A phenylalanine in a loop of the target, a bacterial DUF4031 domain-containing protein, stood out at this site: the starting 66-residue minibinder gathered aromatic and aliphatic side chains around its ring. All complexes here were modelled, and the binding outcomes were predicted from them, not measured.

Target: MAVYVDPIREHPPFHDGNTLWCHMIADTEEELHAMAERIGMRREWYQGDHYDLRPAGRELALAYGAQEMSMRAMARPIG

Starting binder: SAWRRIRKFRRLMRRMYRENPEEAVERFKRELLKAGVKGAETFEQAKAYLESFLDHPSIYVPLFEQ

Predicted structure:
């Protein structure tokens, strides 16, 4: 319910060729880690305040109830 | 692990970038060149990579694998 993703943006190519990424955050760490596990991510991939998602992960998060939010809104304090 | 090192380095680079952007970019450029990254030879190119790293650290896991 309180998990959010921002828009996919393009980044300089690196290593495996994927250039498309977004962020996933949540109101609480527990909610964030629960969604990450649900969409197949490992806890060690946590960046201390977010997870980095590829497009496929973004779609899964949305399918499981994550909400879209702008990059500007993503930067504001939530808790 | 590489993931722990990436989180630690990101915190360092984020702070450095706020305080002295030129120094931060030069520092990150050294890591990119050491790893053989093409398209990172100029300041502007390396800056784009650093901003990408600060935004999405997971892209750059291979820089931290030994």
């Amino acid at each position: 319910m309180a998990v959010y993703v921002d828009p996919i943006r393009e980044h300089p190519p690196f290593h495996d060729g994927n250039t498309l990424w977004c962020h996933m955050i949540a109101d609480t760490e527990e909610e964030l880690h629960a969604m990450a596990e649900r969409i197949g991510m490992r806890r060690e991939w946590y960046q201390g305040d977010h997870y980095d998602l590829r497009p496929a992960g973004r779609e899964l998060a949305l399918a499981y109830g994550a909400q879209e939010m702008s990059m500007r809104a993503m930067a504001r304090p939530i808790g | 692990s590489a993931w722990r090192r990436i989180r630690k380095f990101r915190r360092l680079m984020r702070r450095m970038y706020r305080e002295n952007p030129e120094e931060a970019v030069e520092r990150f450029k050294r890591e990119l060149l050491k790893a053989g990254v093409k398209g990172a030879e100029t300041f502007e190119q390396a800056k784009a990579y650093l901003e990408s790293f600060l935004d999405h650290p997971s892209i750059y896991v291979p820089l931290f694998e030994q």

That phenylalanine, F14, touched binder V37, Y49, I59, Y60, P62 and L63. Nearby, binder residues 52 to 58 met a more polar patch that included target R9, H11, H23 and D52, while the binder's first helix lay against target E44, W45 and Q47.

## Candidate 1: D55N

The predicted outcome of D55N for engagement of the target was a loss. Binder D55, at the end of helix 3, had formed a salt bridge with target R9, rested against H11 and hydrogen-bonded to H23. The variant could not be placed reliably. Asparagine has aspartate's size without its charge, which suggested that pairing with R9 mattered.

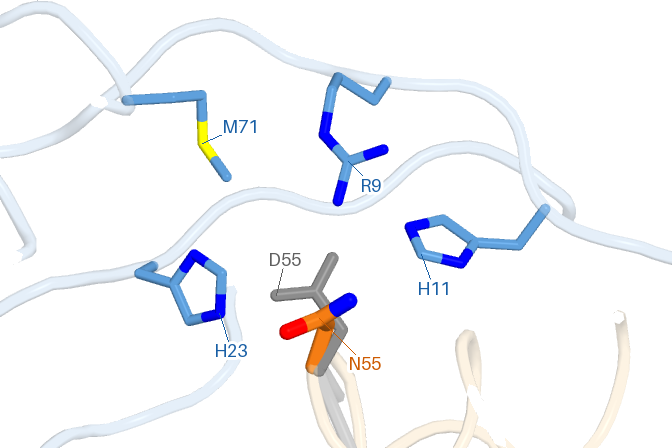
D55N laid onto the earlier pose, with the old side chain gray, the new one orange, and target R9, H11, H23 and M71 blue. Each close-up shows one of several predicted models, with close polar atoms joined by dashes; the discussion ignores those that don't recur across predictions.

## Candidate 2: R10M and S58P

Due to R10M and S58P, the modelled interaction was severely undermined, and no dependable pose emerged. Binder R10 had only grazed the target, whereas S58 in helix 4 had hydrogen-bonded to target D52 through both backbone and side chain. Proline lacks both an amide hydrogen and a hydroxyl, making it the likelier cause, though neither substitution was isolated.

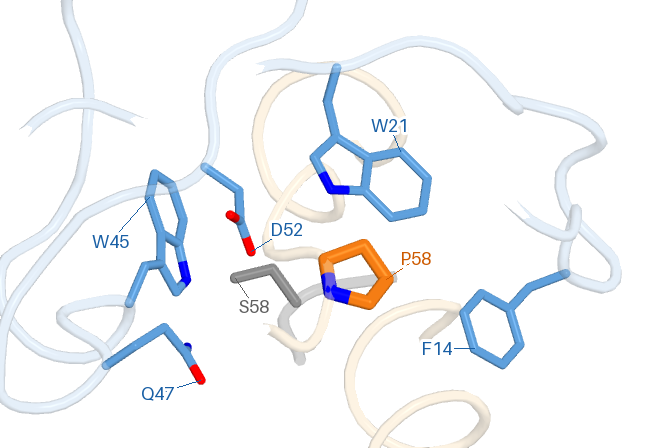
S58P with target F14, W21, W45, Q47 and D52.

## Candidate 3: R7K and S52L

Here R7K and S52L sharply lowered predicted binding, leaving the pose uncertain. Binder R7 had hydrogen-bonded to the backbone of target E44. Binder S52 had sat against target H11 and P12, hydrogen-bonding to the histidine. Leucine's bulk and missing hydroxyl, lysine's shorter reach, or both may have been responsible.

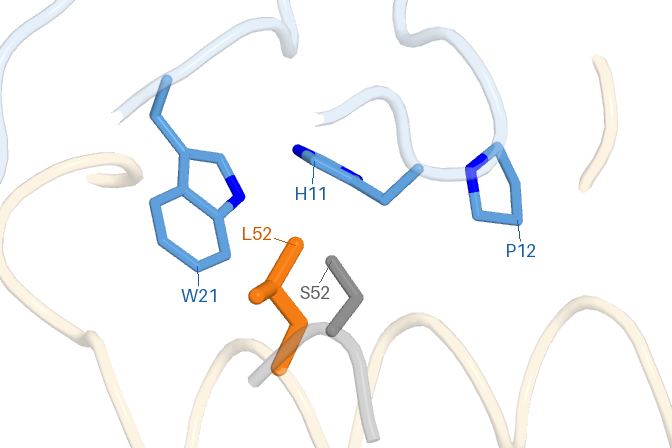
S52L with target H11, P12 and W21.

## Candidate 4: R27L

It seemed that R27L left computed affinity lower. Binder R27, in helix 2, had made no lasting contact with the target, and the variant had no reliable pose. The contacts did not explain this loss.

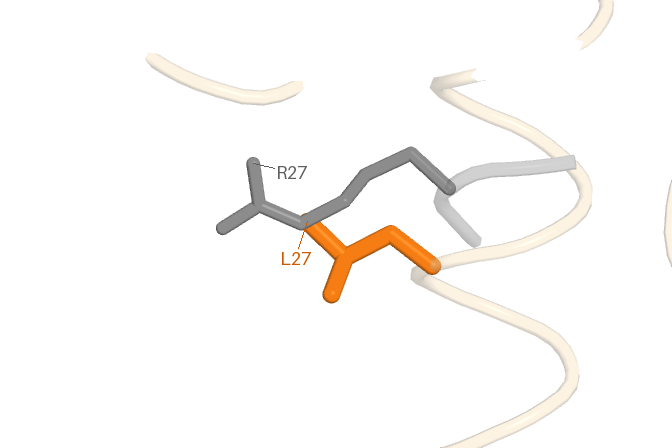
R27L, with no target residue close enough to draw.

## Candidate 5: R7D and Y49S

The variant with R7D and Y49S showed a loss in predicted affinity and could not be positioned with confidence. Binder Y49, in helix 3, had covered target P12 and F14 and hydrogen-bonded to the backbone of P13. Serine was probably too short to do the same, but the charge reversal at binder position 7, near acidic target E44, could also have contributed.

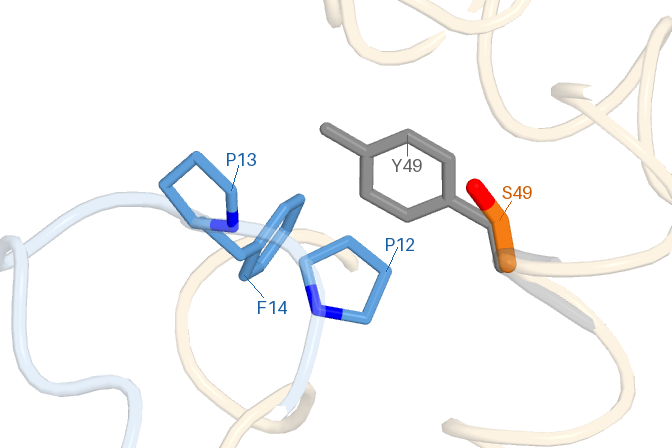
Y49S laid onto the earlier pose, with target P12, P13 and F14.

## Candidate 6: I59L

Binding after I59L was predicted to be reduced, and the binder's placement became unclear. Binder I59, in helix 4, had nestled against the rings of target H11, F14 and W21. Leucine is as large and similarly hydrophobic but branches differently, so shape appeared to matter here.

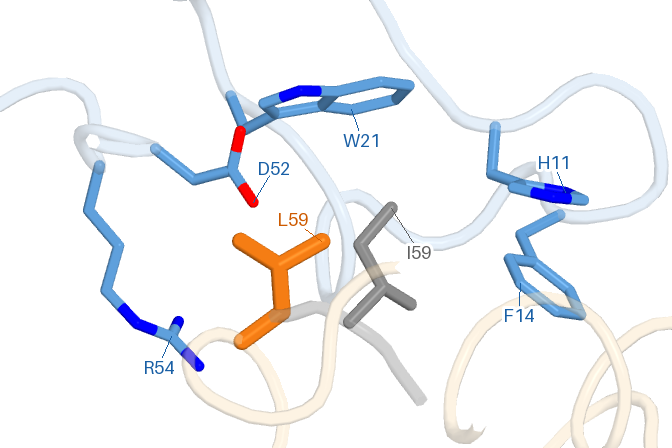
I59L with target H11, F14, W21, D52 and R54.

## Candidate 7: D55Y

The computed outcome of D55Y was a loss of engagement, with no trustworthy pose. Tyrosine could not reproduce aspartate's salt bridge to target R9, and its ring may also have been hard to fit beside target H11 and H23. The starting design remained the running best.

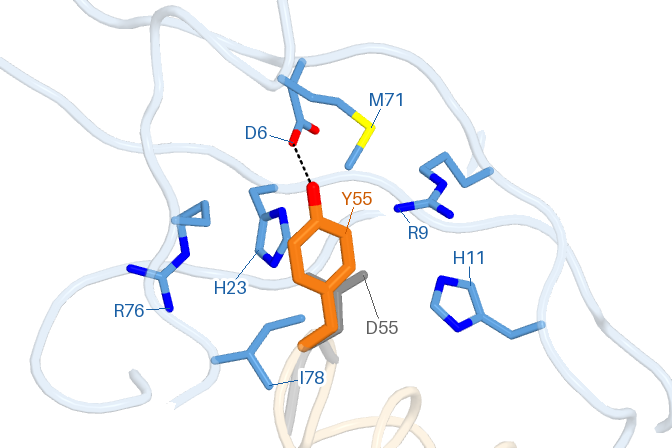
D55Y with nearby target residues, including R9, H11 and H23.

## Candidate 8: H56T

Due to H56T, the predicted interaction was greatly reinforced. Binder H56, in the loop between helices 3 and 4, had pressed against target H11, W21, C22, H23 and D52, hydrogen-bonding to D52. Threonine instead hydrogen-bonded to H11 and H23 while still touching W21 and D52, and binder S58 gained contact with target W21. A compact hydroxyl side chain seemed a better partner for these histidines, and may have let the neighboring helix settle closer. This candidate became the running best.

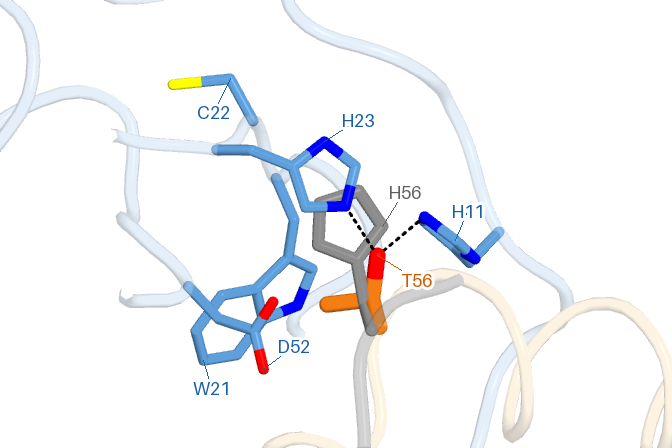
H56T with target H11, W21, C22, H23 and D52.

## Candidate 9: I59V

Here I59V lowered modelled binding substantially. Valine still touched target H11 and W21 but no longer reached F14, and new packing of binder T56 against target H11 did not compensate. Together with I59L, this suggested that the position needed both the length and the branching of isoleucine.

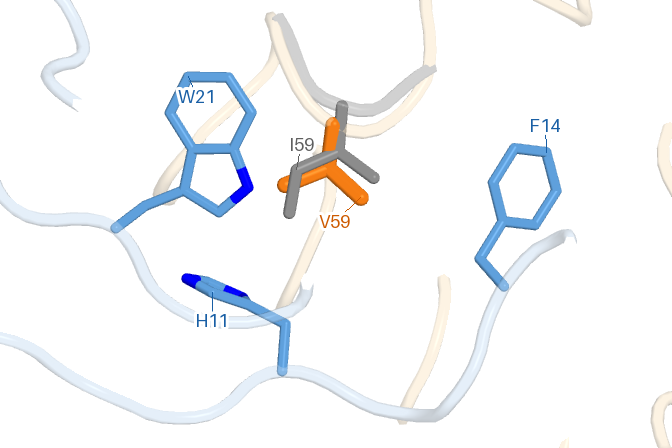
I59V with target H11, F14 and W21.

## Candidate 10: L32M and S52D

It appeared that L32M and S52D left expected affinity far lower. Binder M32 leaned on target F14, which leucine had only brushed, and the new aspartate kept serine's contacts with target H11 and P12. Binder R10 and R14 gained salt bridges to target D49, and binder Y17 reached target I78.

However, binder Y49 left target P12, and target H11 lost its packing with binder D55 and its hydrogen bond to T56. Gains at the edge apparently could not offset a disturbed center, though neither substitution could be blamed alone.

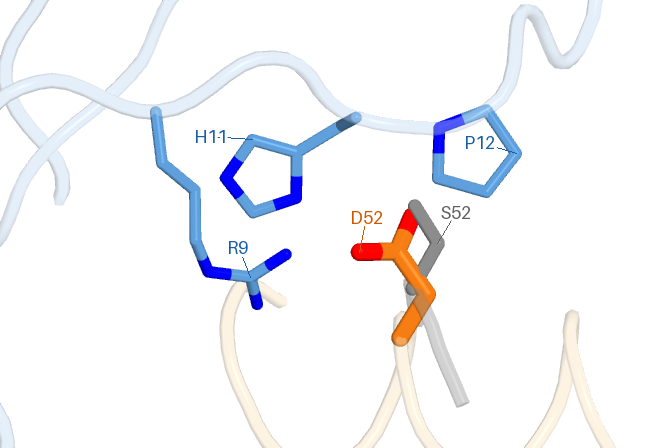
S52D with target R9, H11 and P12.

## Candidate 11: D55E and T56F

The variant with D55E and T56F showed a large loss in computed affinity and no well-defined pose. Glutamate retained the charge that had paired with target R9, on a longer arm. Phenylalanine removed the hydroxyl that had bonded to target H11 and H23 and added a bulky ring. That looked more disruptive, but this candidate could not separate the effects.

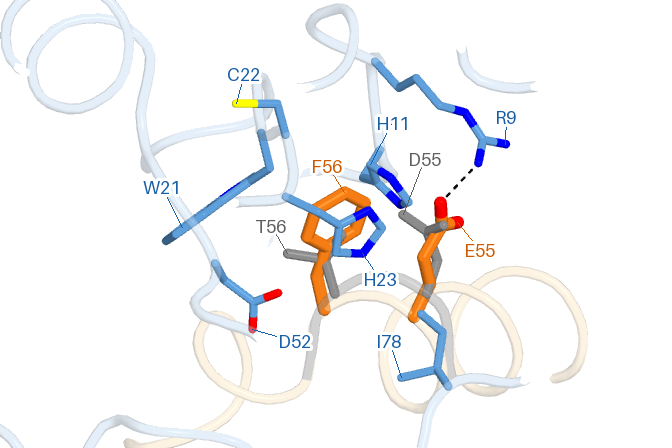
D55E and T56F with target residues including R9, H11, W21, H23 and D52.

## Candidate 12: D55G

Modelled binding after D55G was reduced. Glycine kept the backbone hydrogen bond to target H23 but gave up the salt bridge to R9 and the contacts with H11. Binder Y49 and T56 gained packing against target P13 and H11 respectively, which apparently did not replace the acidic side chain.

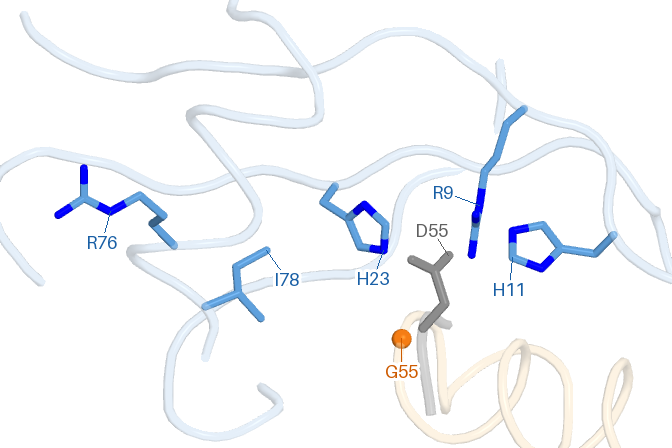
D55G with target R9, H11, H23, R76 and I78.

## Candidate 13: Y49F and Y60L

The predicted outcome of Y49F and Y60L was a heavy loss of engagement, with the pose unresolved. Both binder tyrosines had flanked target F14. Y49F removed the hydroxyl that could bond to the backbone of target P13, and Y60L removed an aromatic partner for F14. Either might have loosened the hold on this loop.

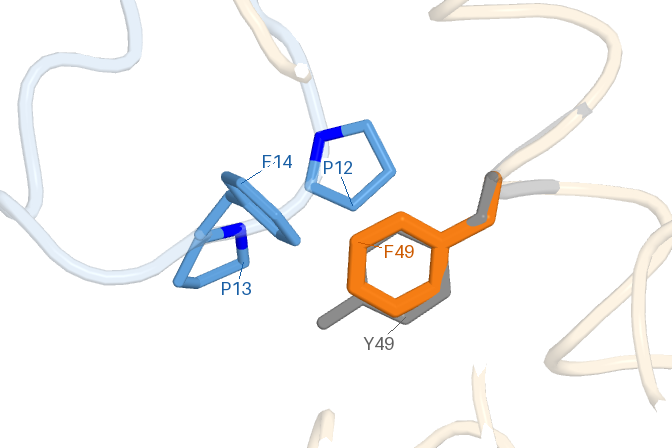
Y49F laid onto the earlier pose, with target P12, P13 and F14.

## Candidate 14: E51M and S58Y

Due to E51M and S58Y, the computed interaction was badly undermined, and no convincing placement remained. Binder E51 had only skimmed target I78, while S58 had fitted against target W21 and hydrogen-bonded to D52. Tyrosine was plausibly too large for that space, although, as with S58P, a second substitution clouded the cause.

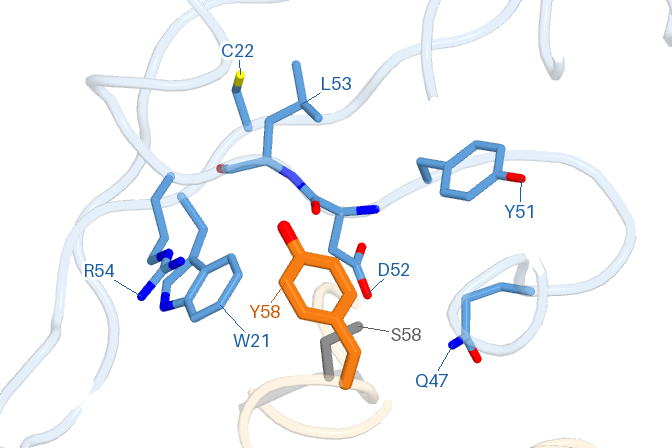
S58Y with target residues including W21, Q47 and D52.

## Candidate 15: Y17F and D55T

Here Y17F and D55T lowered predicted binding steeply. Binder position 17 had no persistent target contact before or after. Threonine at position 55 kept none of aspartate's contacts with target R9, H11 and H23, not even the backbone hydrogen bond. This fitted the other uncharged replacements, without excluding a contribution from Y17F.

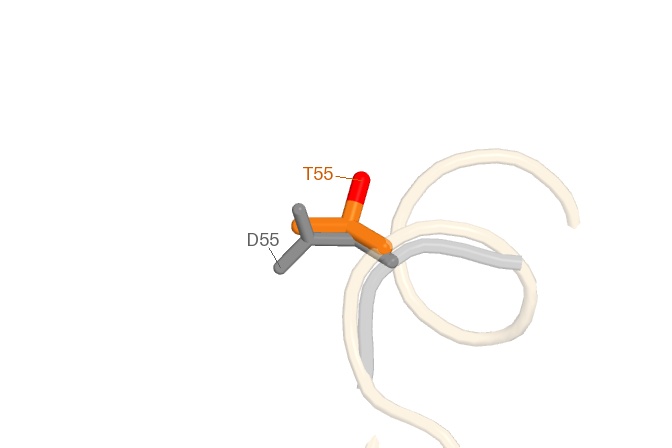
D55T, with the old binder laid onto the new pose and no target residue close enough to draw.

## Candidate 16: A2P and Q45E

It seemed that A2P and Q45E left predicted affinity higher. Neither binder position, in helices 1 and 3 respectively, touched the target steadily before or after, although binder Y49 gained packing against target P13. Proline can suit the start of a helix, but the contacts did not establish a cause or show which substitution helped. Both joined H56T in the running best.

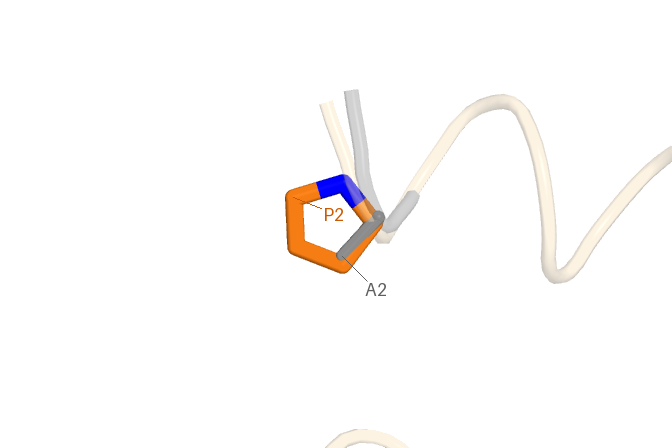
A2P, with no target residue close enough to draw.

## Candidate 17: D55E

Variant D55E showed essentially no change in predicted affinity and was not carried forward. Glutamate kept the salt bridge to target R9, the packing against H11 and the backbone bond to H23, adding a hydrogen bond to H11 and packing against R9 and H23. Elsewhere, binder R10 paired with target D49, while binder Y49 lost contact with target F14. Charge thus seemed more important than length at position 55, pointing to T56F as the likelier problem in candidate 11.

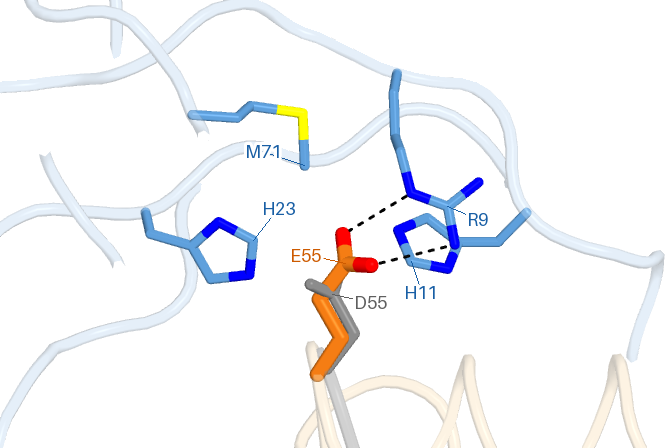
D55E with target R9, H11, H23 and M71.

## The design and its target

The overall best was candidate 16, carrying A2P, Q45E and H56T. Its interface was modelled with confidence, and it was predicted to bind far better than the starting design.

Final binder: SPWRRIRKFRRLMRRMYRENPEEAVERFKRELLKAGVKGAETFEEAKAYLESFLDTPSIYVPLFEQ

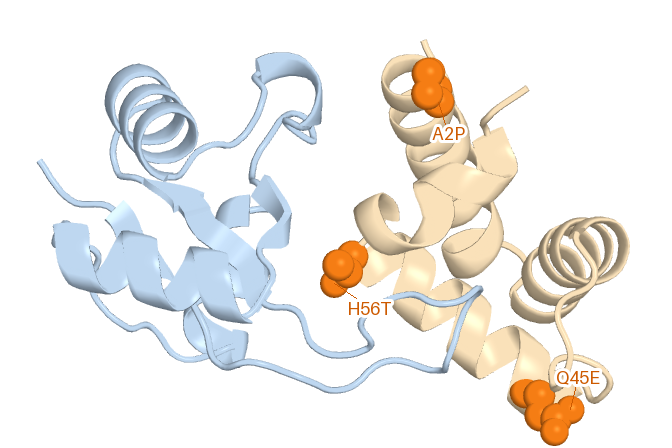
The whole final complex, with the target pale blue, the binder pale orange and the side chains that differ from the start as orange spheres.

The predictions favored an acidic side chain at binder position 55 to pair with target R9, threonine at 56 to hydrogen-bond with target H11 and H23, and isoleucine at 59 to span target H11, F14 and W21. On the weaker evidence of paired substitutions, they also favored small serines at binder positions 52 and 58, tyrosines at 49 and 60 around target F14, and binder P2 with E45 away from the interface.

They argued against removing the charge at binder position 55, shortening or rebranching the side chain at 59, and probably placing bulk at 52, 56 or 58 or proline at 58. In these models, the target preferred a close polar fit beside its histidines and precise hydrophobic packing around F14 to extra salt bridges at the edge.